Designing a nanobody against the copper chaperone PCu(A)C

A methionine, with its flexible, sulfur-bearing side chain, lies on a strand at the site this nanobody addresses. The target is the copper chaperone PCu(A)C from Pseudomonadota, possibly a single domain of it. All structures and binding effects here are computed predictions, and none has been measured.

Target: MRRLMAALLCIGFVSAPAAADEVKAGTITIADAWARATPPAAQVGGAYLILKNAGSPDKLVSASTPVAERTEFHRMSLEDGVMKMRHLPAIEVPAHGTIELKPGGTHLMLVGLKQPLKEGERFPLTLRFERSGTVELQVAVRKMGASGHGSH

Starting nanobody: QVQLQESGGGLVQAGGSLRLSCAASGGNIYDGSMAWFRQAPGKAREFAAGIMWFFGATDYEDSVKGRFTISRDNAKNTMYLQMNSLKPEDTAVYYCAARTKFLLRDPLRESDFDYWGKGTQVTVSS

Co-folded model of the target and the binder:
Amino acid sequence: MRRLMAALLCIGFVSAPAAADEVKAGTITIADAWARATPPAAQVGGAYLILKNAGSPDKLVSASTPVAERTEFHRMSLEDGVMKMRHLPAIEVPAHGTIELKPGGTHLMLVGLKQPLKEGERFPLTLRFERSGTVELQVAVRKMGASGHGSH
Amino acid sequence: QVQLQESGGGLVQAGGSLRLSCAASGGNIYDGSMAWFRQAPGKAREFAAGIMWFFGATDYEDSVKGRFTISRDNAKNTMYLQMNSLKPEDTAVYYCAARTKFLLRDPLRESDFDYWGKGTQVTVSS
């Protein structure tokens, strides 16, 4: 009497981490590129990303995107209770360093937006580094109130 | 056209606090800046505090730094001025002002602003 041992095939779920949108230019890794959604008539936007440098000191010297007339670098910092914003001619990336562009800190300013940035869309961004050269990546548009890197 | 409605003015003793509000309607302030100007009796209207809307950068006239805090609520299109440690020389009509186009200038000037509220009186008794 009875019966088949069902071999229970335990397929372990390998949770592949969501592939980070990482792109490399020479010794620089660019990760987690995102922007805030904008209202329909907005002319200005902000974009953010992480730069990791595995090599000699470098600089991000220009950025461009077809969705804006120009891209500028700025840094916000709290100075004696005042949230100041200052233009940067370049973003320094120290040897073996990590630079986080984020709201309330260093960021890319998109000036003269040609269309609103809509949540769930992506747009191309071209970065030029002094030493590591030029790279194109995709920027993910997140909700208007988004505040940090990592999962939504 | 942006319309600006101030509230929160009044009479307070020296050392006291008030919070002013300015609600913006009828236009898009997203790219621009809002500011508080004040006019003491017999004086020119002067910048007190300003805020860039999208990025949140702030600026303050020297005599109010550390005592006044400007902020905004994006969902309500409303700017606030928290005024602490008030002095009799803070007595003035406080005007809300708005600019709808992006401008990065330090300091912002009265001529940079296109839209103005009617003002709210703040009186600080000694």

Numbering is sequential along each chain, not by an antibody scheme. The methionine is the target's M85. Every substitution is in the binder, and each mutant is built on and compared with the working design, the best so far.

1. Are T58Y and L104E together beneficial, detrimental or neutral? Result: predicted to be beneficial. In CDR2, Y58 keeps threonine's backbone-to-backbone hydrogen bond with target M83 and trades a second bond for packing against target V82 and M83. In CDR3, E104 gives up target M85 for a salt bridge with target R70, though it sits near the like-charged target E72. The binder's K65 also pairs with target D80. Neither substitution can be credited alone, and both are carried forward.

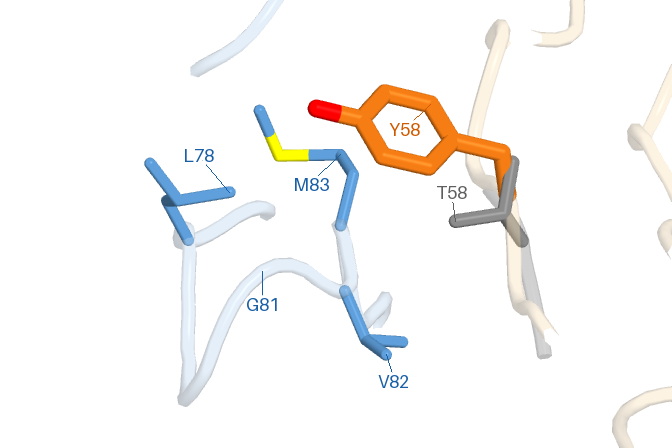
T58Y near target L78, V82 and M83, with the old side chain gray, the new one orange and target residues blue. Here and below, any dashes link polar atoms that lie close in one sampled model; the text goes by what most predictions agree on, which may be fewer bonds.

2. What does Y30D do to affinity? Result: it is predicted to lower it sharply. In CDR1, Y30 rests on the target loop at T38, P39 and A42. With aspartate, the binder finds no reliable placement. A short, charged side chain probably suits this largely nonpolar patch poorly. Y30 stays.

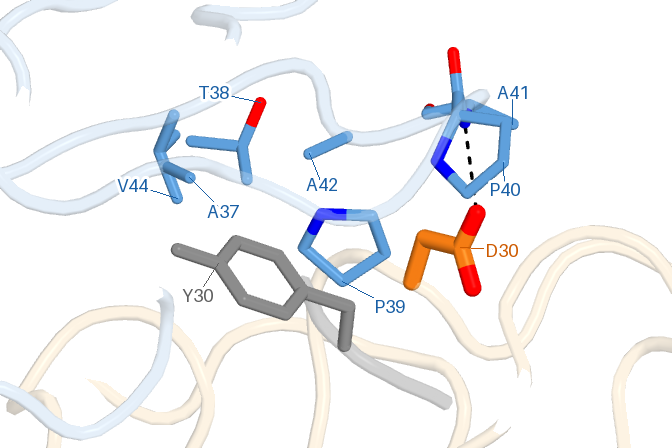
Y30D beside target T38, P39 and A42.

3. Would swapping in the Y30F and G56Q mutant improve the design? Result: no, it is a large predicted setback. Phenylalanine removes only the hydroxyl of Y30, while glutamine adds bulk in CDR2 where glycine just grazes target M76 and M83. No trustworthy complex emerges, so either change could be responsible. Both are dropped.

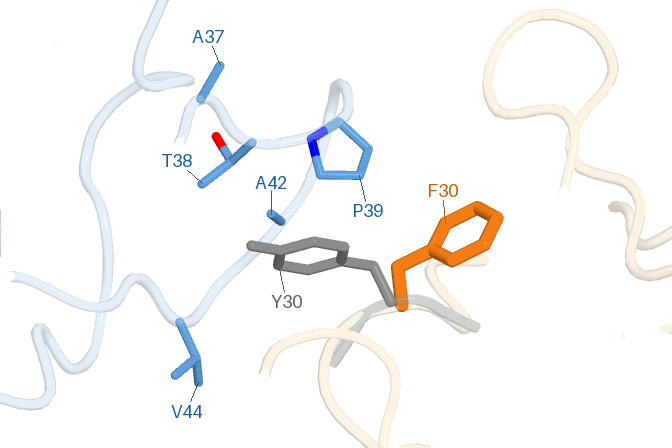
Y30F beside target T38, P39 and A42.

4. Does Y30H help, hurt or make no difference? Result: it helps predicted binding. Histidine keeps tyrosine's packing on target T38, P39 and A42 and adds a hydrogen bond to the backbone of target V44. The smaller ring seems to cover the loop while placing a polar atom within reach of the strand. Meanwhile, binder E104 leaves target R70 to hydrogen-bond with target H74. H30 joins the working design.

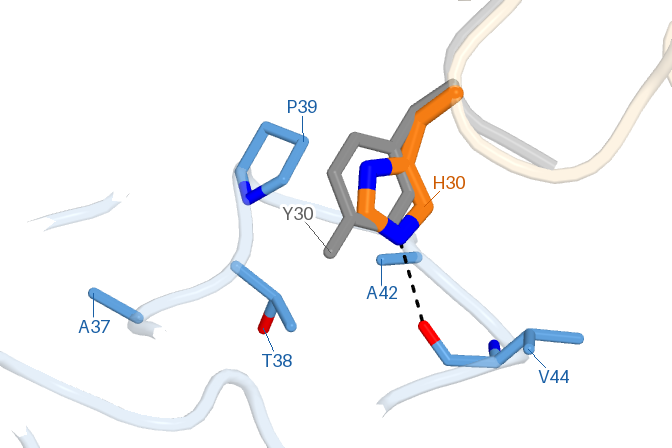
Y30H beside target T38, P39, A42 and V44.

5. Which label fits D31L with D59W: beneficial, detrimental or neutral? Result: strongly detrimental in the prediction. D31 in CDR1 hydrogen-bonds to the backbone of target Q43 and V44, and D59 in CDR2 touches target V82 and forms a salt bridge with target K84. The hydrophobic replacements cannot reproduce those polar links, which may be why the model settles on no clear arrangement. Both aspartates remain.

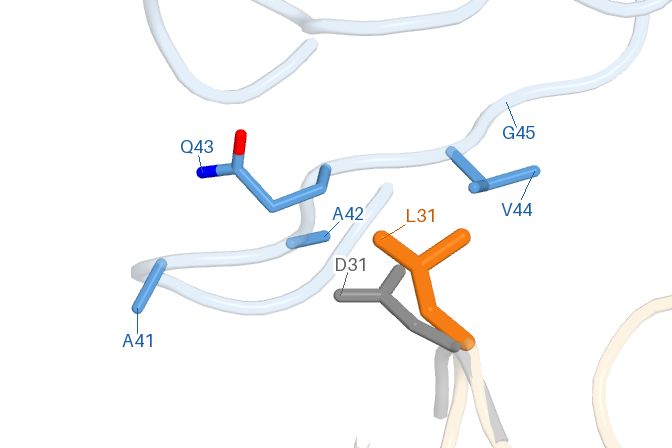
D31L near target A42, Q43 and V44, with the mutant laid onto the earlier design's pose.

6. How does affinity respond to F54S with F102L? Result: it is expected to fall steeply. F54 in CDR2 lies against target R36, G45 and G46, and F102 in CDR3 covers target V44, M85 and M109. Shrinking both removes much nonpolar surface, a plausible reason that the mutant cannot be placed with confidence. The loss cannot be apportioned, and neither is kept.

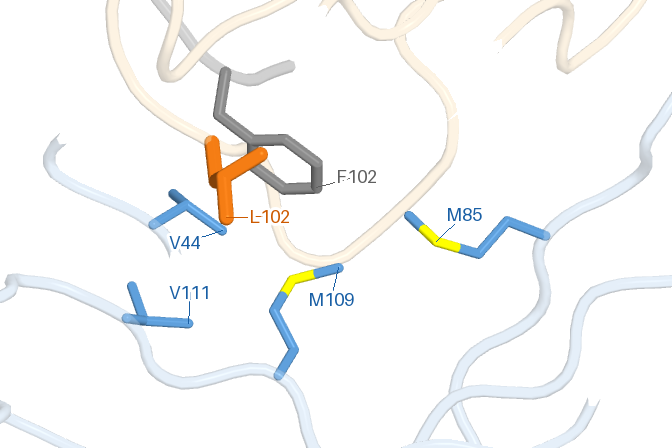
F102L near target V44, M85 and M109.

7. Would adopting F54Q be an improvement? Result: no, it is predicted to be a lateral change. Q54 still packs on target G45, hydrogen-bonds to the backbone of target V44 and G46, and bonds to target R36 through its own backbone. Glycines leave the target's main chain accessible, so these bonds may offset the missing ring. Binder H30 loses target A42, and binder D59 loses its salt bridge. F54 stays.

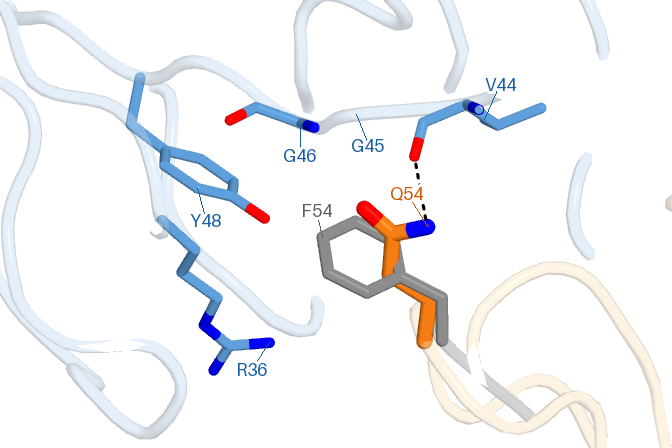
Q54, from F54Q, among target R36, V44, G45 and G46.

8. Does D59Y help, hurt or do neither? Result: it hurts predicted binding badly. Tyrosine touches target M83 in place of aspartate's contacts with target V82 and K84. The binder also loses the links from Y58 to target V82, E104 to target H74 and D106 to target K84. The bulky ring may unsettle this whole edge of the interface. D59 is retained.

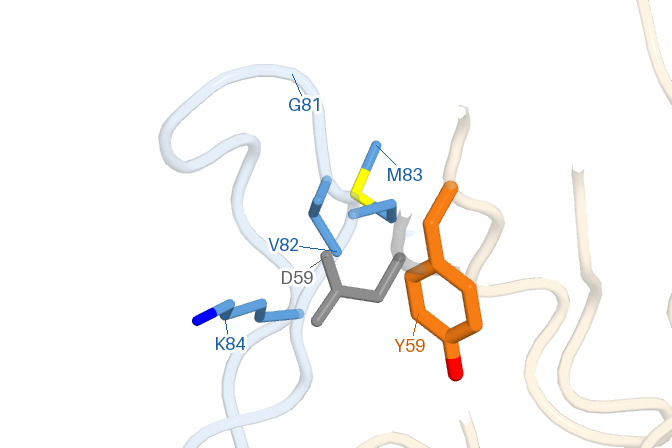
D59Y beside target V82, M83 and K84.

9. Is F54G with Y58W beneficial, detrimental or neutral? Result: predicted to be severely detrimental. Glycine removes the side chain lying over target G45 and G46, while tryptophan enlarges the one against target V82 and M83. Lost packing or crowding could each matter, but there is no dependable structure to tell them apart. The working design stands.

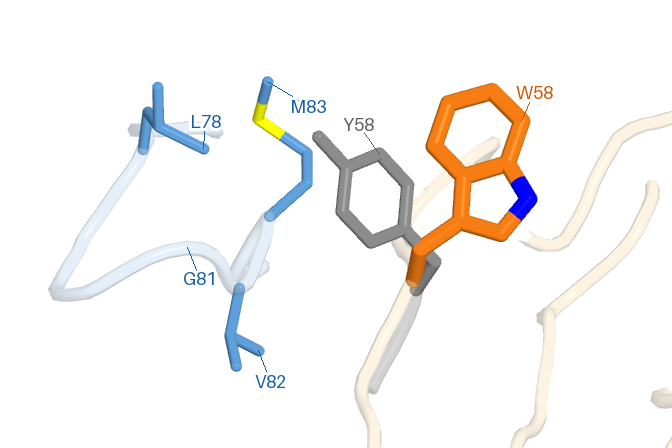
Y58W near target L78, V82 and M83, with the mutant laid onto the earlier design's pose.

10. What happens to affinity with D59E? Result: the computed affinity drops sharply. Glutamate, one methylene longer, keeps both the packing on target V82 and the salt bridge with target K84. Elsewhere, binder E104 switches from target H74 to R70. These contacts do not explain so large a loss, but keeping the charge is evidently not enough. D59 stays.

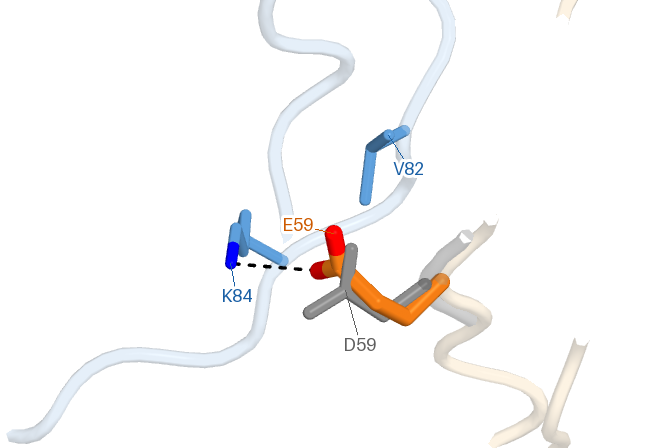
D59E beside target V82 and K84.

11. Would the F55L and D106E mutant be a better choice? Result: no, it is a major predicted setback. In CDR2, L55 keeps phenylalanine's contacts with target M85, H107 and M109 but exchanges target G46 for M76. In CDR3, E106 preserves the salt bridge with target K84. Binder F54 shifts from target R36 toward V44 and M109, and binder H30 loses target T38. The smaller leucine may let its neighbours slip, though the longer acid could also contribute. Neither is adopted.

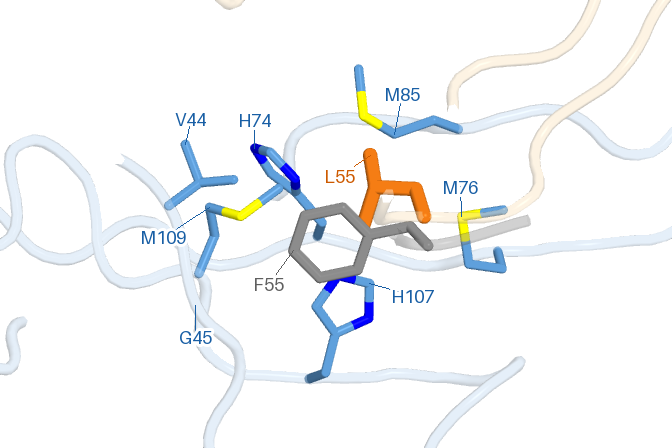
F55L among target M76, M85, H107 and M109.

12. Do Y58V and F102V help, hurt or leave things level? Result: they are predicted to hurt greatly. V58 retains tyrosine's packing partners and backbone bond, but V102 reaches only target V44, losing M85 and M109. The salt bridge from binder K65 to target D80 also disappears. Uncovering the methionines is a likely cost, although this pair does not isolate it. Both aromatic residues remain.

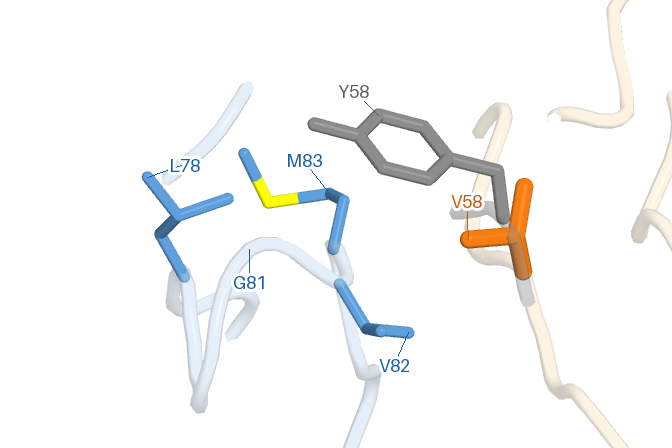
Y58V beside target L78, V82 and M83.

13. Are N28T and E104L beneficial, detrimental or neutral? Result: beneficial, as predicted. In CDR1, N28 hydrogen-bonds to the backbone of target P40, whereas T28 makes no lasting contact. Restoring L104 gives up the bond to target H74, but regains packing on target M85 and removes a negative charge from beside target E72. That trade could account for the gain, though an effect of T28 is not excluded. Both are carried forward.

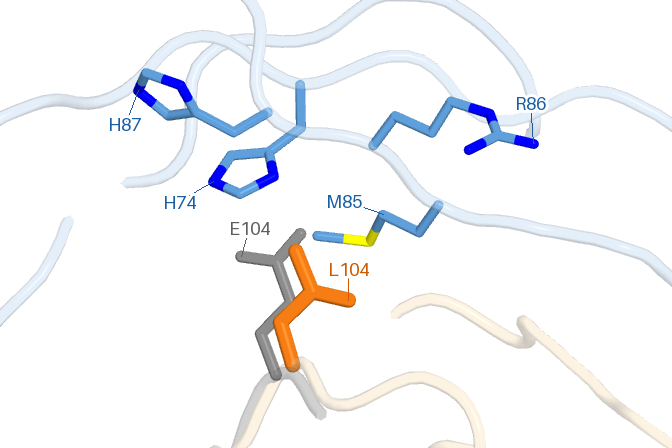
E104L near target H74, M85 and H87.

14. What does H30G do to affinity? Result: it is expected to lower it greatly. Glycine only brushes target P39, giving up histidine's packing along the loop and its bond to target V44. Binder F54 also loses target G46, and binder F102 loses target M85. A side chain here may help seat the other CDRs. H30 stays.

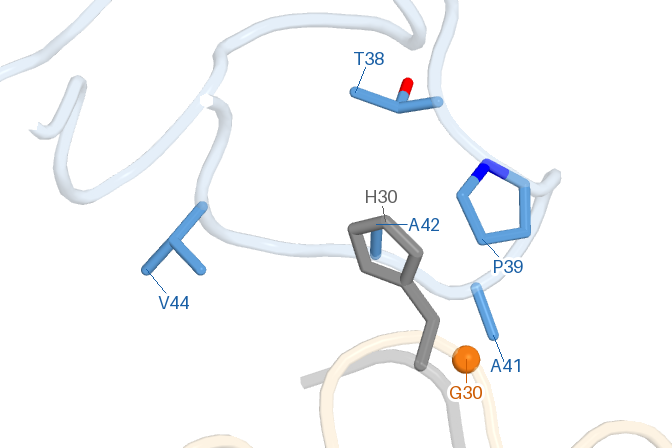
H30G beside target T38, P39, A42 and V44.

15. Would switching to D31T with Y58T improve the design? Result: no, it is a large step back in predicted binding. T31 still touches target A42, Q43 and V44 but lacks aspartate's hydrogen bonds to their stretch of backbone, and binder H30 loses its bond too. T58 regains a second bond to target M83 while giving up tyrosine's packing. Either loss could matter, and both substitutions are dropped.

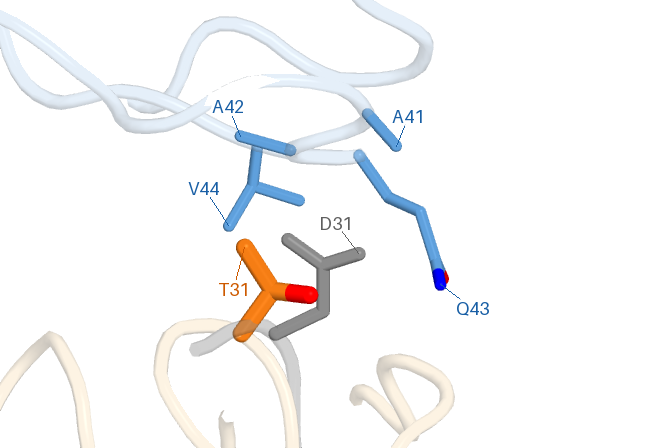
D31T beside target A42, Q43 and V44.

16. Do H30N and D59N help, hurt or prove neutral? Result: neutral in the prediction. N30 loses target T38 but keeps P39, A42 and the bond to the V44 backbone. N59 packs on target V82 as D59 does, and D59 has no steady salt bridge in the current working design. Small amides seem able to fill both roles, at least together. The working design is unchanged.

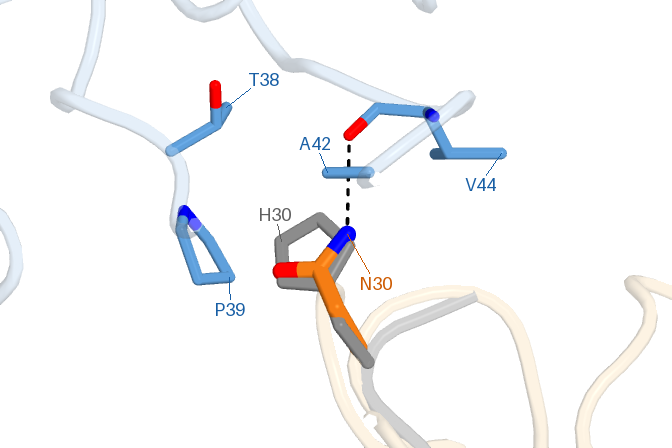
H30N beside target T38, P39, A42 and V44.

The best design overall is mutant 13, which differs from the start by N28T, Y30H and T58Y. It is predicted to bind far better than the start, with a confidently modelled interface.

Final nanobody: QVQLQESGGGLVQAGGSLRLSCAASGGTIHDGSMAWFRQAPGKAREFAAGIMWFFGAYDYEDSVKGRFTISRDNAKNTMYLQMNSLKPEDTAVYYCAARTKFLLRDPLRESDFDYWGKGTQVTVSS

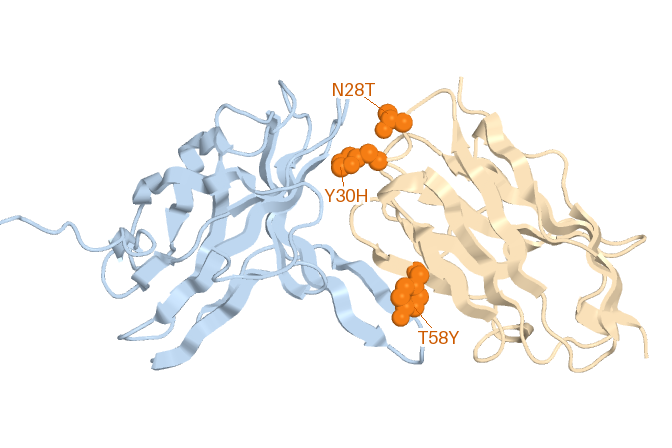
The whole final complex, with the target pale blue, the binder pale orange and the side chains that differ from the start as orange spheres.

The predictions favor a hydrophobic centre, with binder M52, F55, F102 and L104 gathered on target M85 and the two phenylalanines also reaching target M109. Mutants that shrink either ring fare poorly, though each carries a second substitution. Over target G45 and G46, binder position 54 accepts either phenylalanine's packing or glutamine's hydrogen bonds.

Along the target loop from T38 into V44, they favor a side chain at binder position 30 that both packs and hydrogen-bonds to the backbone, as histidine does, with aspartate at 31 bonding alongside it. At the other edge, they favor binder Y58 against target V82 and M83, a compact aspartate or perhaps asparagine at 59, and salt bridges from binder K65 to target D80 and binder D106 to target K84. They argue against aspartate or glycine at binder position 30, against longer or bulkier side chains at 59 and, more tentatively, against an acid at 104 beside target E72.